# Tuning a minibinder against a YcxB-like protein

The target is a YcxB-like domain-containing protein from Jeotgalibacillus, possibly just one domain of it. Its site lies mostly on β-strands.

Target sequence: MKPIATHSYIIITRQISWEEQHIIESKHEIVLYENRIADQSQLFYLNEVLDVSFKSINKGYGFLYVHTVKGLFPYKVKEDPKAFIEKYKELRSY

Starting 88-residue minibinder: MSLLEEAAAAIAKAGGPADAEGLLRRLYRAARELYRRLGSPSAVVEEIRTGRYRSLYEEFESLFKDEEEAFHAFYNVIYLIVRYLRQQ

The two are predicted to dock like this:
Amino acid sequence: MKPIATHSYIIITRQISWEEQHIIESKHEIVLYENRIADQSQLFYLNEVLDVSFKSINKGYGFLYVHTVKGLFPYKVKEDPKAFIEKYKELRSY
Amino acid sequence: MSLLEEAAAAIAKAGGPADAEGLLRRLYRAARELYRRLGSPSAVVEEIRTGRYRSLYEEFESLFKDEEEAFHAFYNVIYLIVRYLRQQ
């Protein structure tokens, strides 16, 4: 099954050591399929997904939100996920 | 009340307290007023967080140990309120 849309998100891990704080940024993808939205650690079948939305925080980042029956799942994004959300809405229109 | 129960559950799942009814009712009134003028959940979130209702946001934020978790929970509560309002 081929991805319909993808979008990159980041995870920031802060490690504090004796000498300094270490910040590790890793890049991941969230993927829209015909029947699900998935990341590397979990998936949401579309019948569990209530909506997908975006809140810009500043020019450098924002949050892509997947609203599910299990709760709200935030994804920190550096680029506007407009295209991903549009594909999601097209898929759910019909 | 189904909206109140959903919002309370959202707060609890984010690590907040179980007894936020008074705060939730005040948030509902503010969000309803703002949504009528602003038309989007994102604008309502920003206006409460940074505008005339800022003390209400600060009270909500104080329910959580972490600012980012508080922000996600707040966004979720406003989203639920707006969804309810759209159905009315």

Initially, binder helix 5 supplies most of the interface, meeting target residues that include aromatic F63 and Y65, hydrophobic L72, and charged D51 and K55. All structures and binding outcomes here are computational estimates, and none has been measured.

## Trial 1: F71Y

F71Y is predicted to weaken binding greatly. Binder F71, in helix 5, rests against target K55, I57 and F63, and with tyrosine no reliable pose emerges. The added hydroxyl may fit poorly in this starting arrangement. The starting design remains the incumbent.

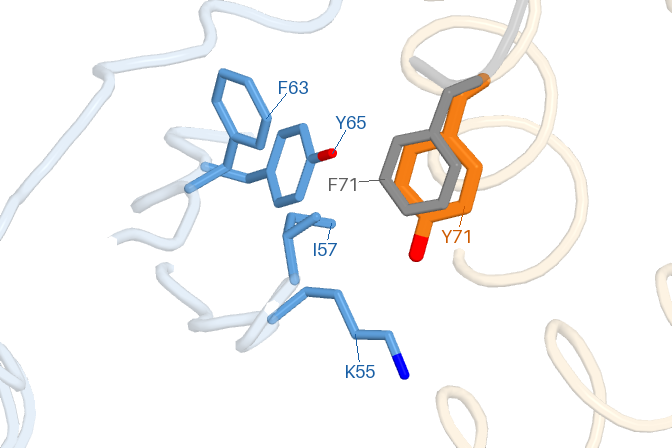
F71Y, with the old side chain gray, the new one orange, and target K55, I57, F63 and Y65 blue. These views use one predicted model apiece and draw its polar contacts as dashes; some don't hold up in repeat predictions, and the text doesn't count them.

## Trial 2: Y75N+N76Y+Y79T

Y75N+N76Y+Y79T, all in helix 5, comes out ahead in the prediction and becomes the incumbent. Position 75 leaves target S53, K55 and Y65 for H67 and L72. Binder Y76 covers target G71 as well as L72, and position 79 moves its hydrogen bond from target D51 to H67.

The pose shifts too. Binder S40 and P41 now engage target D51, while salt bridges to target K55 and K76 disappear, and binder F71 leaves target I57. Moving the aromatic bulk may let the helix settle differently, but no substitution can be credited alone.

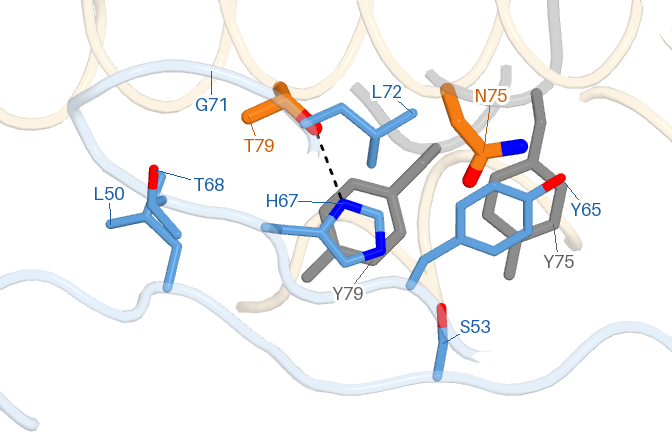
Y75N and Y79T near target S53, Y65, H67, G71 and L72.

## Trial 3: S40N+P41L+R86T

By the score, S40N+P41L+R86T is far inferior. In the incumbent, loop residue S40 hydrogen-bonds to target D51, P41 in helix 3 nestles against target L50, D51 and H67, and R86 in helix 5 touches target L50. The variant cannot be placed with confidence, leaving the cause open.

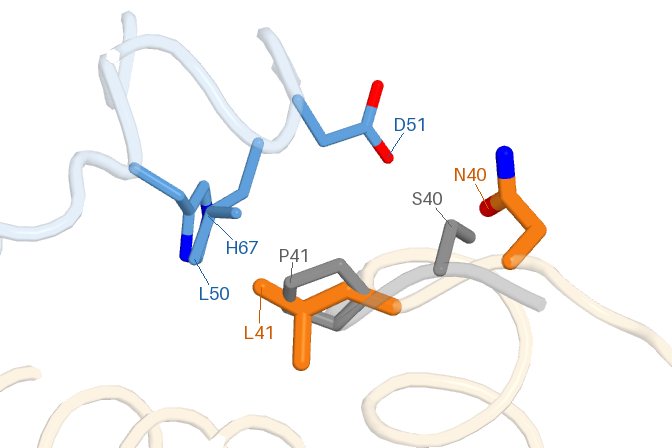
S40N and P41L beside target L50, D51 and H67.

## Trial 4: S40R

S40R is predicted to strengthen binding and is carried forward. Serine's hydrogen bond to target D51 gives way to a salt bridge and side-chain packing. Pairing with that carboxylate apparently outweighs bringing a positive charge near target K89.

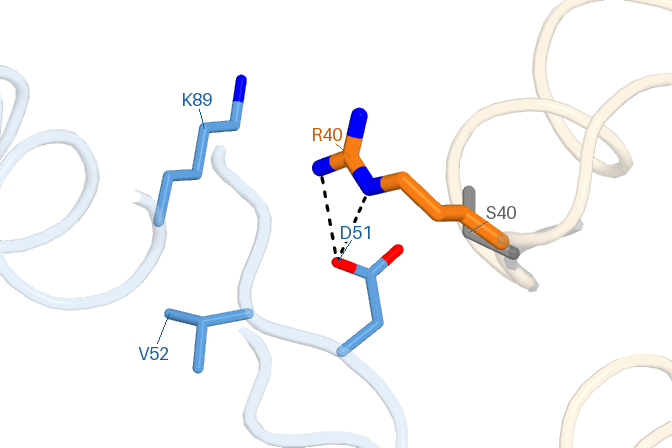
S40R with target D51, V52 and K89.

## Trial 5: V45I

V45I leaves predicted binding essentially unchanged and is not kept. This helix 3 valine has no consistent target contact, and isoleucine only grazes target H67, probably too lightly to matter.

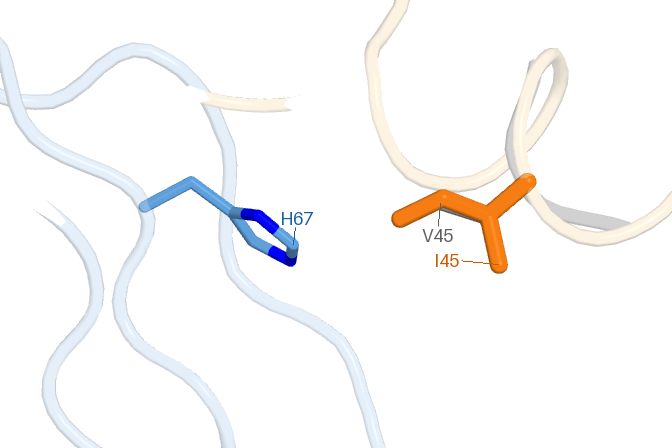
V45I beside target H67.

## Trial 6: P41I+F71D+Y76R

P41I+F71D+Y76R comes out about level in the prediction, so the incumbent stays. Binder I41 keeps proline's contacts and adds a backbone hydrogen bond to target D51. Binder D71 gains a hydrogen bond to target Y65, while R76 retains target L72 but loses G71. Gains and losses may cancel.

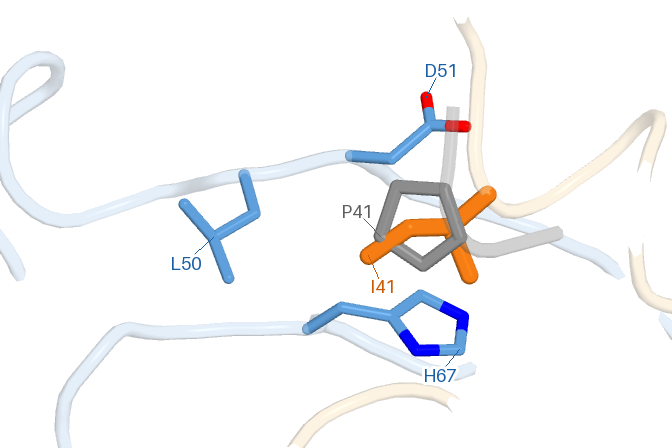
P41I with target L50, D51 and H67.

## Trial 7: R40E+A43E+E68D

R40E+A43E+E68D falls far behind in the prediction. Glutamate at 40 replaces the salt bridge to target D51 with a like-charge pairing, a plausible penalty. Position 43, in helix 3, loses its faint touch on that aspartate. In helix 5, the shorter D68 meets target I57, giving up a hydrogen bond to target Y61 and contact with F63.

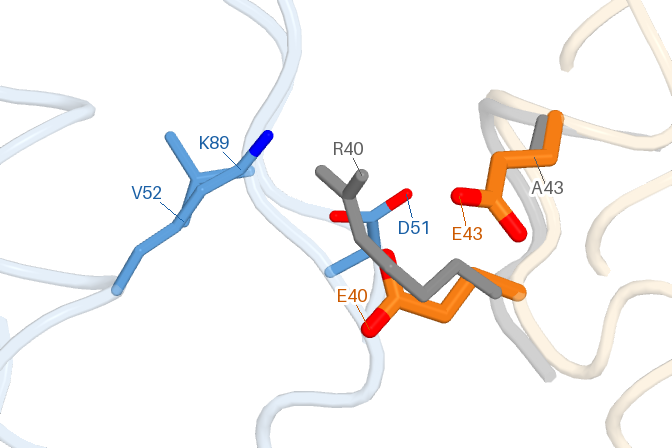
R40E and A43E near target D51, V52 and K89.

## Trial 8: P41Y+S42K+N75L

P41Y+S42K+N75L is predicted to weaken binding sharply, and no convincing complex forms. The incumbent's S42, in helix 3, hydrogen-bonds to target D51 through both backbone and side chain, while its N75 lies against target H67 and L72. Tyrosine and lysine may crowd the aspartate, though neither is tested alone.

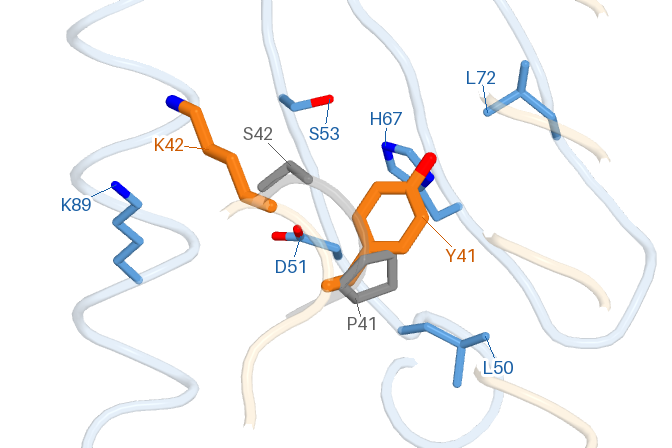
P41Y and S42K laid onto the incumbent's pose, near target L50, D51, S53 and H67.

## Trial 9: S42D+Y76I+R86L

S42D+Y76I+R86L is much inferior by the score. There is no dependable pose to inspect, but aspartate at 42 would put a negative charge beside target D51. The other substitutions remove the ring covering target G71 and L72 and the arginine against target L50.

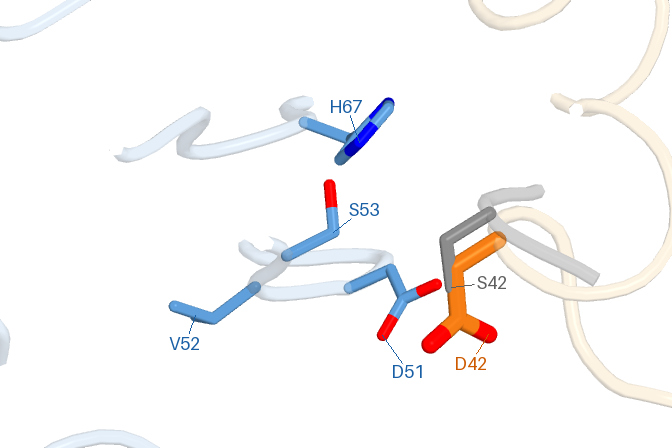
S42D superposed on the incumbent's pose, with target D51, V52, S53 and H67.

## Trial 10: S42N+R49M+E68I

The prediction puts S42N+R49M+E68I far behind, without a trustworthy pose. Removing the helix 3 arginine near target K55 might relieve repulsion. However, the other substitutions replace the side chains that hydrogen-bond to target D51 and Y61, which may cost more.

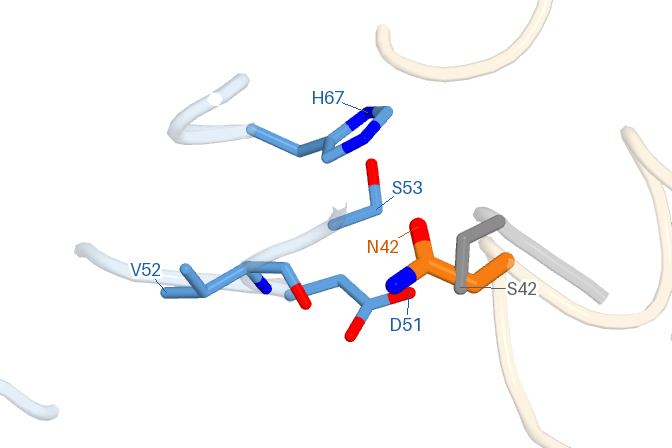
S42N placed in the incumbent's pose, beside target D51, V52, S53 and H67.

## Trial 11: E68D+F71N+Y76V

With E68D+F71N+Y76V, predicted binding weakens substantially. Binder D68 loses target Y61 and F63 and merely brushes I57. Binder N71 hydrogen-bonds to target Y65 instead of packing against it, and binder V76 reaches target L72 but no longer G71. All three side chains shrink, probably leaving helix 5 less snugly seated.

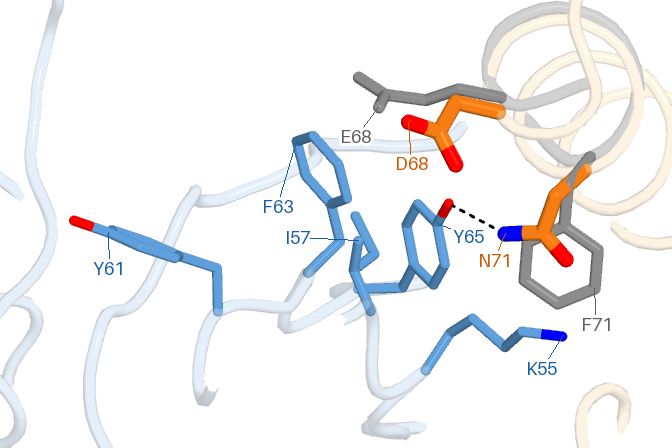
E68D and F71N among target K55, I57, Y61, F63 and Y65.

## Trial 12: R40S+P41Y+F71E

R40S+P41Y+F71E proves far inferior by the score, and its placement is uncertain. Serine cannot keep the salt bridge to target D51, tyrosine may be too bulky for proline's niche, and glutamate replaces the ring against target K55 and Y65. Any of these could contribute.

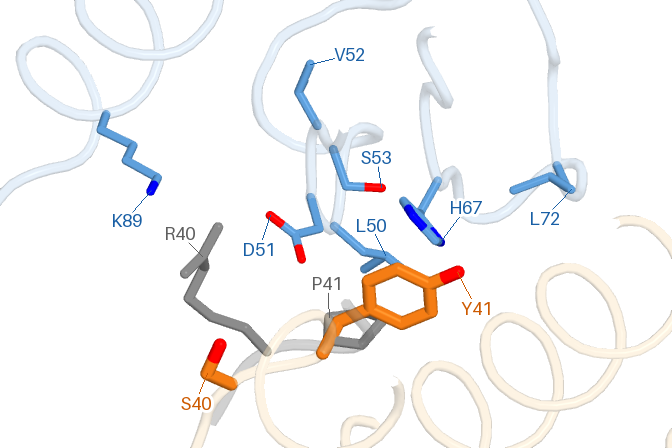
R40S and P41Y overlaid on the incumbent's pose, near target L50, D51, H67 and K89.

## Trial 13: R40V+F71Y+R86K

R40V+F71Y+R86K is predicted to weaken binding considerably. Positions 71 and 86 keep their packing partners, but valine touches target D51 without a salt bridge, and binder E68 loses its hydrogen bond to target Y61. Those polar losses are the likeliest explanation.

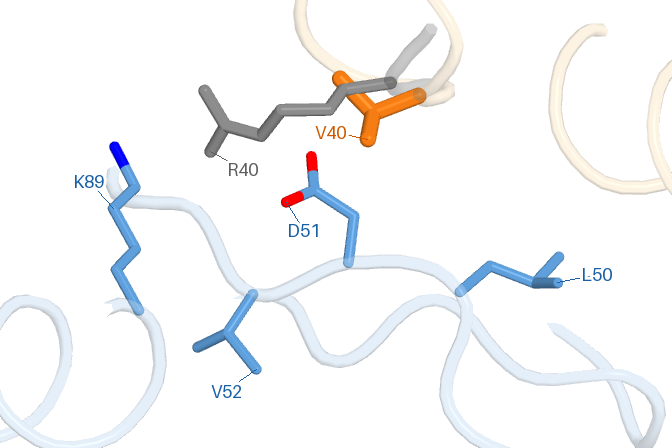
R40V with target L50, D51, V52 and K89.

## Trial 14: E61M+F71Y+Y76F

E61M+F71Y+Y76F is superior by the score and becomes the incumbent. The contacts do not explain why. Position 61, in helix 4, has no lasting target contact before or after, 71 still meets target K55 and Y65, and 76 still covers target G71 and L72. F71Y alone fares badly in the starting design, so its effect seems to depend on the pose or the accompanying substitutions.

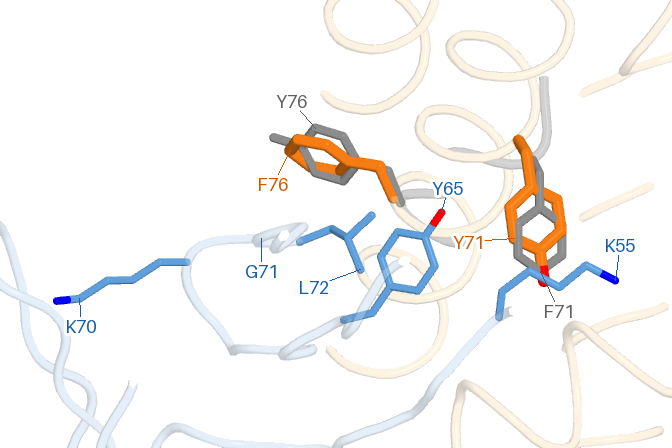
F71Y and Y76F with target K55, Y65, G71 and L72.

## Trial 15: R40Q+A43E+E68T

R40Q+A43E+E68T comes out far behind the new incumbent in the prediction. Glutamine keeps contact with target D51 but forfeits the salt bridge, and binder E43, like alanine, only skims that residue. Threonine retains target F63 but loses the hydrogen bond to target Y61. Packing alone seems a poor replacement for these polar links.

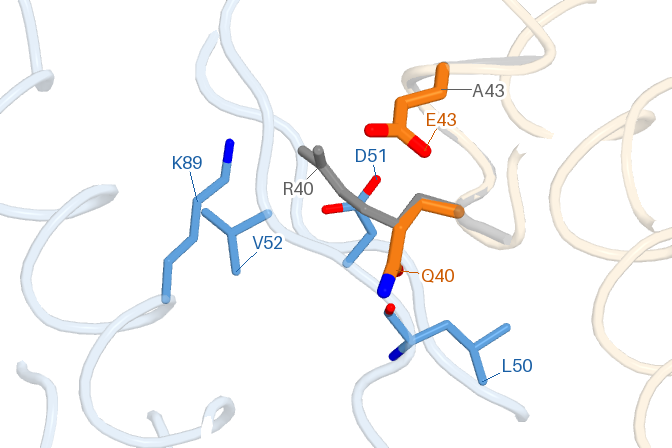
R40Q and A43E near target L50, D51, V52 and K89.

## Trial 16: R40S+P41I+N75M

By the score, R40S+P41I+N75M roughly ties the incumbent, which is retained. The salt bridge to target D51 goes, but binder I41 adds a backbone hydrogen bond to it, plausibly through the amide hydrogen that proline lacks. Binder M75 reaches target Y65 as well as H67 and L72. Together these gains may offset the lost arginine.

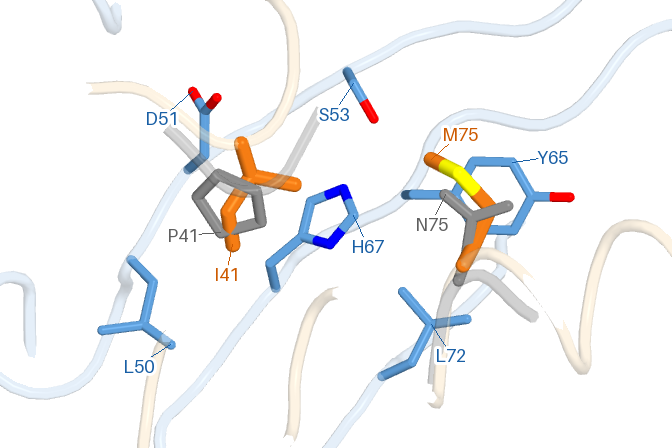
P41I and N75M with target L50, D51, Y65, H67 and L72.

## The resulting design: S40R+E61M+F71Y+Y75N+N76F+Y79T

The best design comes from trial 14 and builds on trials 2 and 4. It is far superior to the start by the score, with a confidently predicted interface.

Final sequence: MSLLEEAAAAIAKAGGPADAEGLLRRLYRAARELYRRLGRPSAVVEEIRTGRYRSLYEEFMSLFKDEEEAYHAFNFVITLIVRYLRQQ

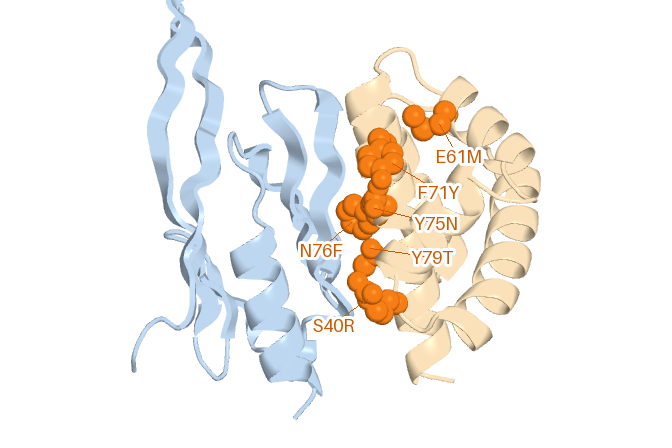
The final complex, with the target pale blue, the binder pale orange, and side chains that differ from the start as orange spheres.

## What this target wants from a binder

The predictions favor a binder that surrounds target D51, with arginine at 40 for a salt bridge, proline at 41 for compact packing, and serine at 42 for hydrogen bonds. Isoleucine at 41 is tolerated in the combinations tried. Only the arginine's predicted benefit is isolated by a single substitution.

Along helix 5, they favor glutamate at 68 reaching target Y61, aromatic residues at 71 against target K55 and Y65 and at 76 over target G71 and L72, and smaller polar residues at 75 and 79 around target H67. Methionine may also serve at 75. Binder H72 and R83, never varied, hydrogen-bond to target Y65 and the backbone of target V69, respectively.

The predictions argue against acidic side chains facing target D51, leucine or tyrosine at 41, larger residues at 42, and replacing binder E68. These cautions come from combined substitutions, so each remains an inference.